# Shaping an antibody against a Pseudoalteromonas VOC domain protein

A lysine sits near the end of a short helix in our target, a VOC domain-containing protein from an unclassified Pseudoalteromonas. Beside it lies a glutamate, and just beyond, the chain turns into a loop. The binder is an antibody Fv.

Target: MIYLTLNSNNFKETKEFYCTTLSLFKAQSDTRLICLAGELILDLDGSCPCAEFGIHIGDKQITILKTLEKTGVVYSFEINIAGDFLELIDPSGNKVGIWAHGGSIK

Starting binder: VH: EVKLEESGGGLVQPGGSMKLSCVASGFTFSNVWMNWVRQSPEKGLDWVAEIGTKTFNYVTHYAESVKGRFTISRDDSKNSVYLQMNNLRPEDTGIYYCTPFVNYKRYWGQGTLVTVSA VL: DVVMTQTPLSLPVSLGDQASISCRSSQSLAGSPYAKVLHWFLQKPGQSPKLLIYKISDRFSGVPERFSGSGSGTDFTLKISRVEAEDLGVYFCSQLLEDGLTFGGGTKLEIK

Residues marked HC or LC belong to the antibody's heavy or light chain, each numbered sequentially; all others are the target's. Every structure here is computed, and each change in binding is a model's judgment of the interface, never a measurement. Each step modifies the working design, the best so far, which at first has no reliable pose.

## HC E50D

What does shortening an acid in CDR-H2 do? The variant ranks lower. Neither version settles on the target, so no contacts explain the drop.

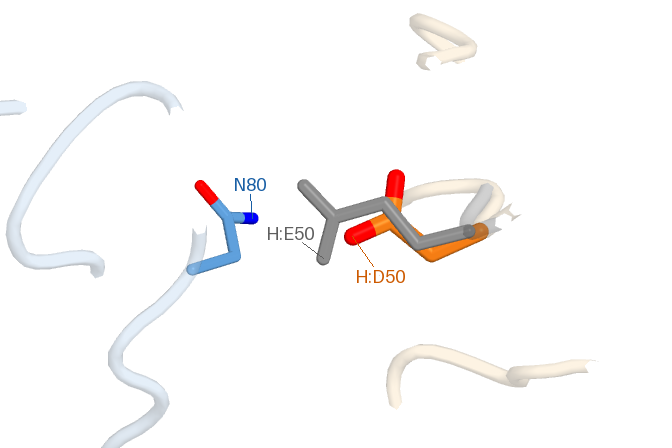
HC E50D near Asn80, with the old binder laid onto the new pose and, as in all close-ups, the old side chain gray, the new one orange and target residues blue. These views use one predicted model apiece and draw its polar contacts as dashes; the discussion ignores those that don't recur across predictions.

## HC N31R, HC V32I and LC K36I

How do three substitutions in CDR-H1 and CDR-L1 fare? Predicted binding is improved, and all three enter the working design. A pose emerges, with HC Arg31 against Tyr75, HC Ile32 against Gly72 and LC Ile36 against Thr20. Added nonpolar surface may help, though no one substitution can claim the gain.

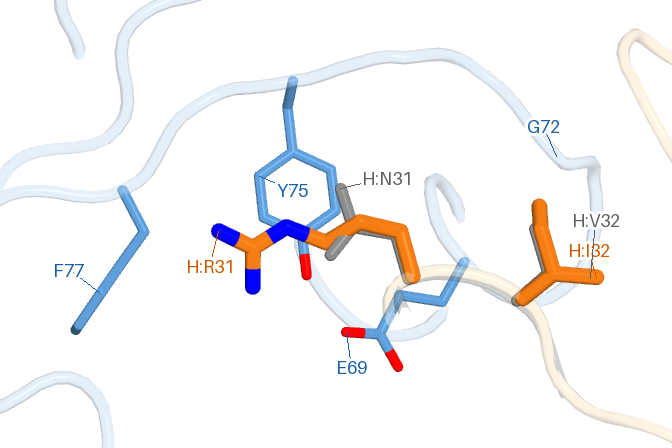
HC N31R and V32I with Glu69, Gly72, Tyr75 and Phe77.

## HC E50D, HC F56Y, HC V102Q and LC I36T

What about a shorter acid and three more polar side chains? This set ranks far lower and has no dependable pose. In the working design, HC Glu50 forms a salt bridge with Lys70, HC Phe56 lies across Ile62, Leu65, Lys66 and Glu69, and HC Val102 grazes Thr71 and Gly72. Disturbing any of these, or LC Ile36 on Thr20, could be responsible.

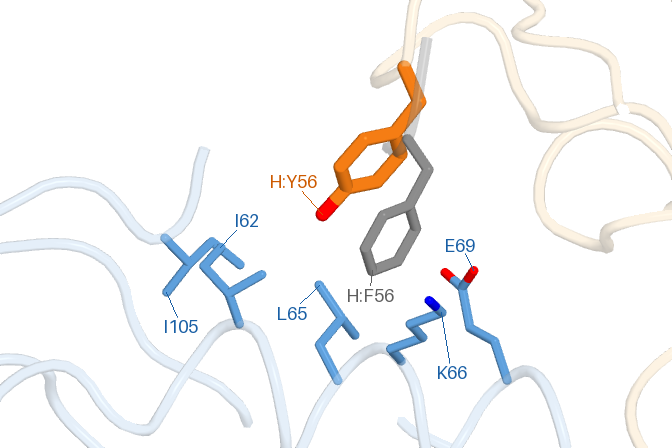
HC F56Y laid onto the earlier pose, beside Ile62, Leu65, Lys66 and Glu69.

## LC Y34M

Can methionine replace this CDR-L1 ring? Predicted binding is essentially unchanged, and the working design stays. Both side chains rest on Thr67 and Lys70, suggesting that neither the ring nor its hydroxyl is essential.

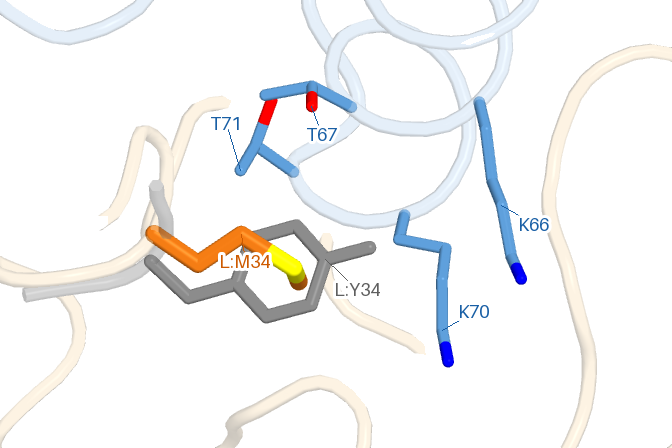
LC Y34M with Lys66, Thr67, Lys70 and Thr71.

## HC R31K, HC I32T, HC F56W and LC L96P

What happens when three loops change together? The variant ranks about level and is not kept. HC Lys31 adds a hydrogen bond to the Tyr75 backbone, HC Trp56 adds one to Glu69, and CDR-L3 gains bonds to Lys66 and Lys70. However, HC Trp56 leaves Leu65, HC Thr32 gives up Gly72, and LC Pro96 loses a faint touch on Lys70. Gains and losses may cancel.

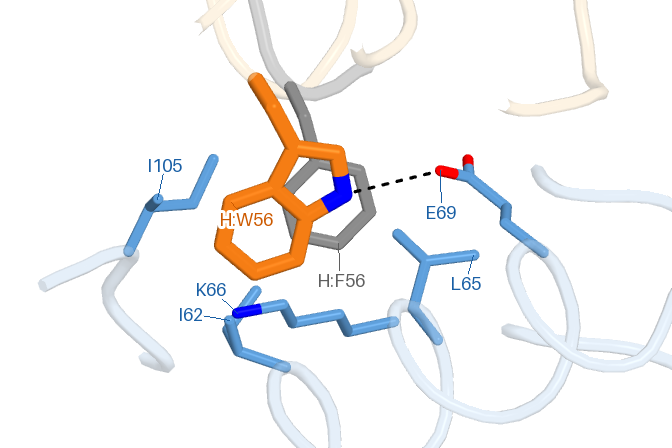
HC F56W with Ile62, Leu65, Lys66 and Glu69.

## HC R31Q, HC W33I and HC F56L

How does the binder respond to losing a charge and two aromatics? The change is expected to reduce affinity, and the pose becomes uncertain. HC Trp33 normally covers Lys66, Glu69 and Lys70 and hydrogen-bonds to Glu69. Isoleucine has no side-chain donor and less surface, a plausible cost among the three.

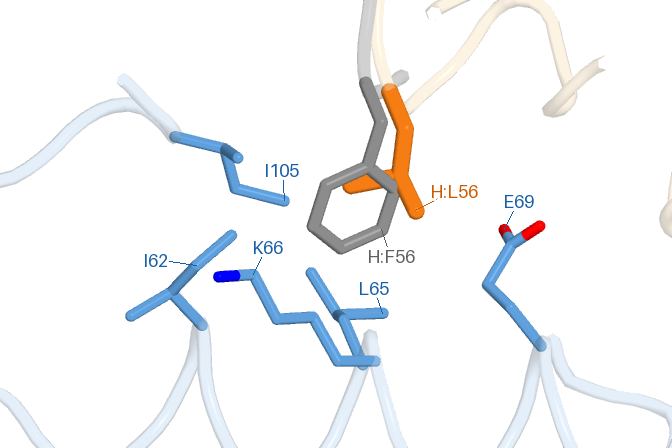
HC F56L with Ile62, Leu65, Lys66 and Glu69.

## HC I32Y, HC W33Y, HC T53S and LC I36Y

Do three tyrosines and a serine suit the site? They are predicted to destabilize the complex greatly, leaving no clear pose. Rings may crowd the spots where isoleucines meet Gly72 and Thr20. Serine also lacks the methyl of HC Thr53, which both leans on and hydrogen-bonds to Glu69. The culprit cannot be singled out.

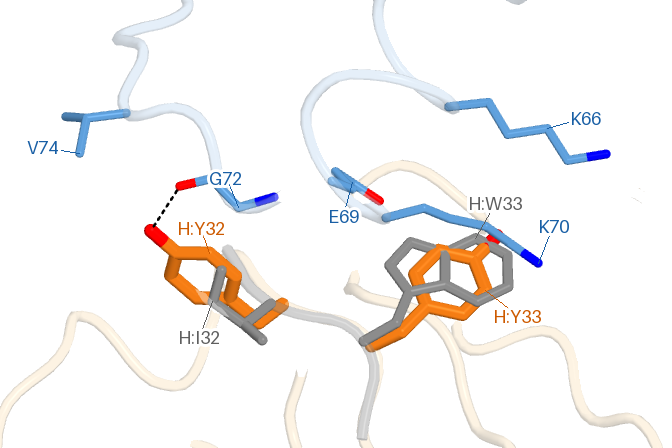
HC W33Y and I32Y with Lys66, Glu69, Lys70 and Gly72.

## HC F56H

What does a smaller, polar ring do in CDR-H2? It ranks higher and joins the working design. Histidine lets go of Ile62, keeps Leu65 and Lys66, and hydrogen-bonds to Glu69, which phenylalanine's side chain cannot do. The light chain also gains contacts with Lys70 and Thr71.

A compact ring with a donor seems to suit this partly charged surface. Tryptophan made such a bond without a net gain, but it is bulkier and came with other substitutions.

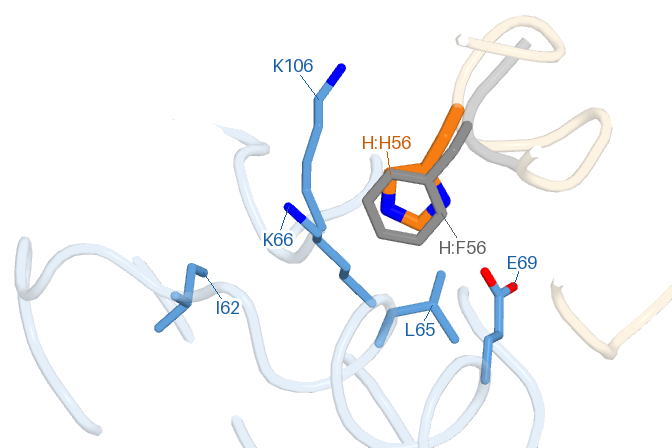
HC F56H with Ile62, Leu65, Lys66 and Glu69.

## HC R31V, HC Y104F and LC E98L

Can greasier residues replace three polar ones? Predicted binding is sharply reduced, with no trustworthy pose. The substitutions remove the groups behind three polar links: HC Arg31 to the backbone of Phe77, its current partner, HC Tyr104 to Thr21, and the LC Glu98 salt bridge to Lys66. Together these losses probably matter.

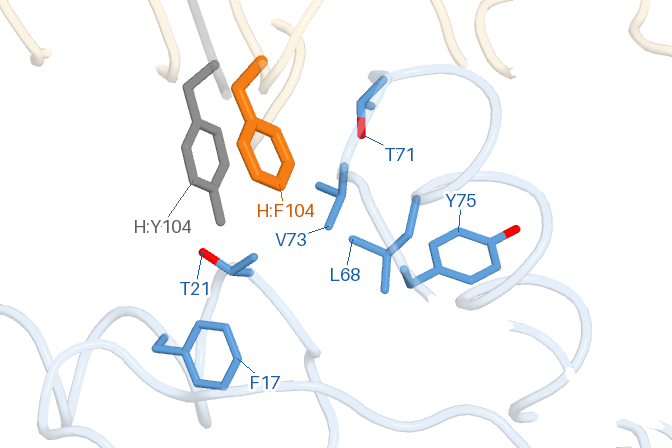
HC Y104F with Thr21, Thr71, Val73 and Tyr75.

## HC V102L

What does one extra carbon in CDR-H3 do? Alone, it is expected to reduce affinity severely, and the pose dissolves. Valine only brushes Thr71 and Gly72, so lost contacts explain little. Leucine may crowd the loop or shift neighbors that bond to the target backbone.

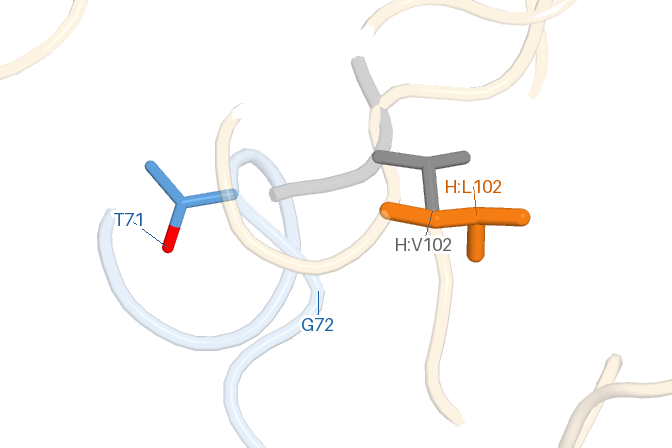
HC V102L with Thr71 and Gly72.

## HC W33I, HC Y104G and LC L97G

How does trimming three large side chains turn out? The variant ranks much lower and finds no firm pose. It gives up the HC Trp33 ring on the helix and the HC Tyr104 ring on Thr71 and Val73. Glycine may also loosen the backbone through which LC Leu97 bonds to Lys70.

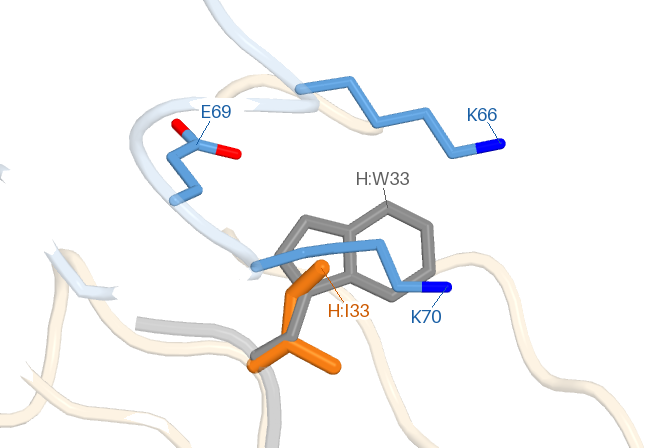
HC W33I laid onto the earlier pose, beside Lys66, Glu69 and Lys70.

## HC R31N, HC H56Y, LC Y34F and LC E98D

What follows from these four swaps? Predicted binding is greatly reduced, although a pose survives. HC Asn31 rests on Tyr75 without arginine's hydrogen bond, and HC Tyr56 bonds to the Lys66 backbone instead of Glu69. LC Asp98 keeps the Lys66 salt bridge but loses a backbone bond to Lys70. LC Phe34 retains its packing, so the altered hydrogen bonds are likelier causes.

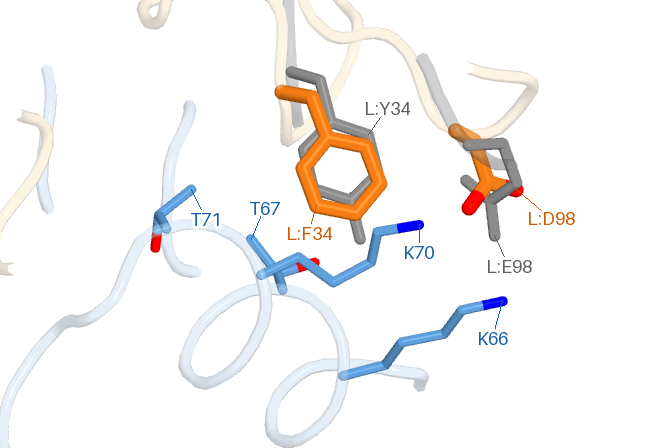
LC Y34F and E98D with Lys66, Thr67, Lys70 and Thr71.

## HC W33Q, HC F101R, HC Y104W and LC P33F

Can the aromatics be redistributed? This arrangement is predicted to destabilize the complex badly, and its placement is unreliable. Arginine brings charge to where HC Phe101 meets Thr71, and glutamine removes the ring over Glu69 and Lys70. Larger rings may also fit poorly where HC Tyr104 and LC Pro33 touch Thr21.

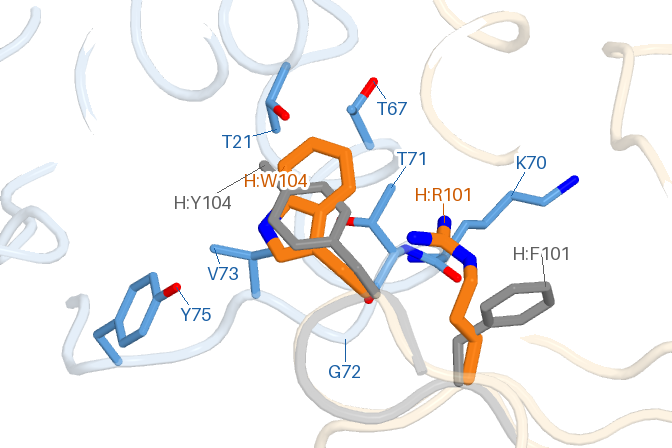
HC Y104W and F101R laid onto the earlier pose, beside Thr21, Lys70, Thr71 and Val73.

## HC R31V, HC I32M, HC T53K and HC F101T

Where do these heavy-chain substitutions lead? They rank far lower, without a convincing pose. Lysine might seem a natural partner for Glu69, but it is much longer than the threonine already bonded there. Changed contacts at Phe77, Gly72 and Thr71 could equally be to blame.

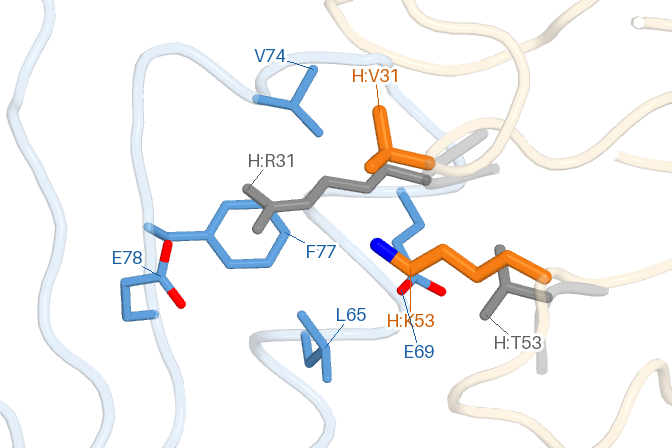
HC R31V and T53K laid onto the earlier pose, beside Leu65, Glu69 and Phe77.

## HC V102I, LC I36V and LC V37P

What about reshaping three small nonpolar residues? A steep fall in affinity is expected, and no pose holds. HC Val102 grows again, LC Ile36 shrinks where it meets Glu16 and Thr20, and proline may distort CDR-L1 near Thr71. Their effects cannot be separated.

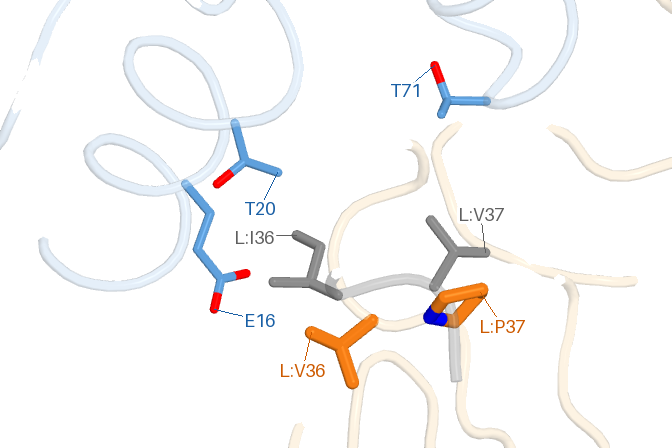
LC I36V and V37P with Glu16, Thr20 and Thr71.

## HC W33Y, HC E50D, HC F101I and LC Y34F

How do a shorter acid and three smaller side chains fare together? They are predicted to stabilize the complex, and all are kept. HC Tyr33 leaves Lys66 but still covers Glu69 and Lys70, now bonding backbone to backbone with Glu69. HC Asp50 preserves the Lys70 salt bridge, while HC Ile101 and LC Phe34 keep their predecessors' partners. HC Thr55 trades Leu65 packing for a hydrogen bond to Glu69.

The gain belongs to the set. Three of its substitutions appeared in lower-ranked variants, so context evidently matters.

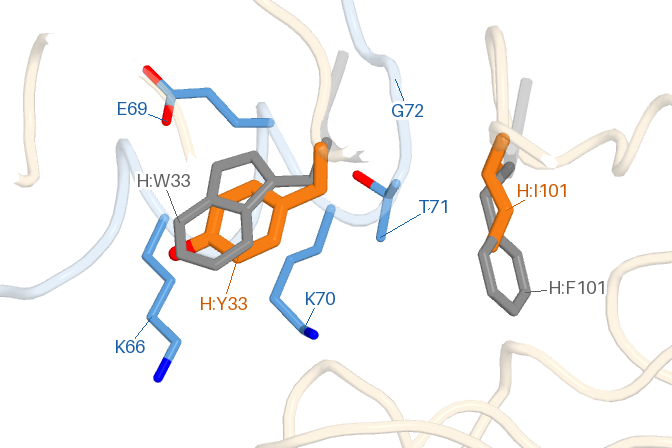
HC W33Y and F101I with Glu69, Lys70, Thr71 and Gly72.

## The resulting design

The best design carries HC N31R, V32I, W33Y, E50D, F56H and F101I, plus LC Y34F and K36I. It ranks far above the start, with moderate confidence in its predicted interface.

Final binder: VH: EVKLEESGGGLVQPGGSMKLSCVASGFTFSRIYMNWVRQSPEKGLDWVADIGTKTHNYVTHYAESVKGRFTISRDDSKNSVYLQMNNLRPEDTGIYYCTPIVNYKRYWGQGTLVTVSA VL: DVVMTQTPLSLPVSLGDQASISCRSSQSLAGSPFAIVLHWFLQKPGQSPKLLIYKISDRFSGVPERFSGSGSGTDFTLKISRVEAEDLGVYFCSQLLEDGLTFGGGTKLEIK

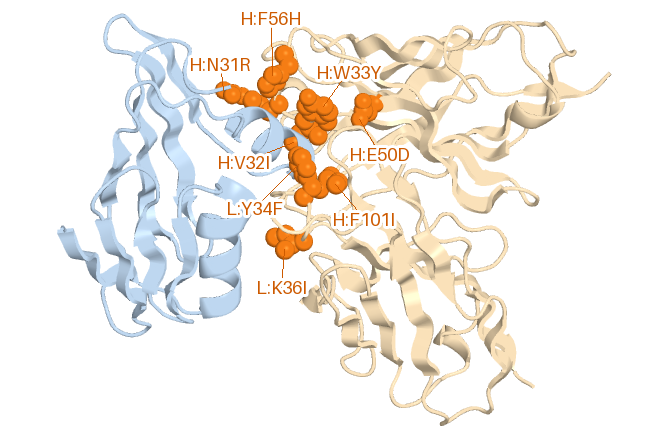
The final complex, with the target pale blue, the binder pale orange and side chains that differ from the start as orange spheres.

## What this target wants

The predictions favor surrounding Glu69 and Lys70. Glu69 takes hydrogen bonds from compact donors, HC Thr53, Thr55 and His56. Lys70 pairs with an acid at HC 50, flanked by an aromatic at HC 33 and a sizable, largely nonpolar side chain at LC 34. Further salt bridges join LC Glu98 and Asp99 to Lys66, LC Lys55 to Glu16, and LC Asp58 to Lys12.

Beyond the helix, the favored design bonds HC Asn103 and Tyr104 to the backbone around Thr71, with the tyrosine also reaching Thr21. A long basic residue at HC 31 meets Tyr75, and isoleucines at HC 32, HC 101 and LC 36 cover Gly72, Thr71 and Thr20.

The predictions most clearly disfavor leucine at HC 102, where no larger replacement for valine fares well. Replacing HC Tyr104, removing the ring at HC 33 and stripping polar contacts also look risky, though that evidence comes only from combined substitutions.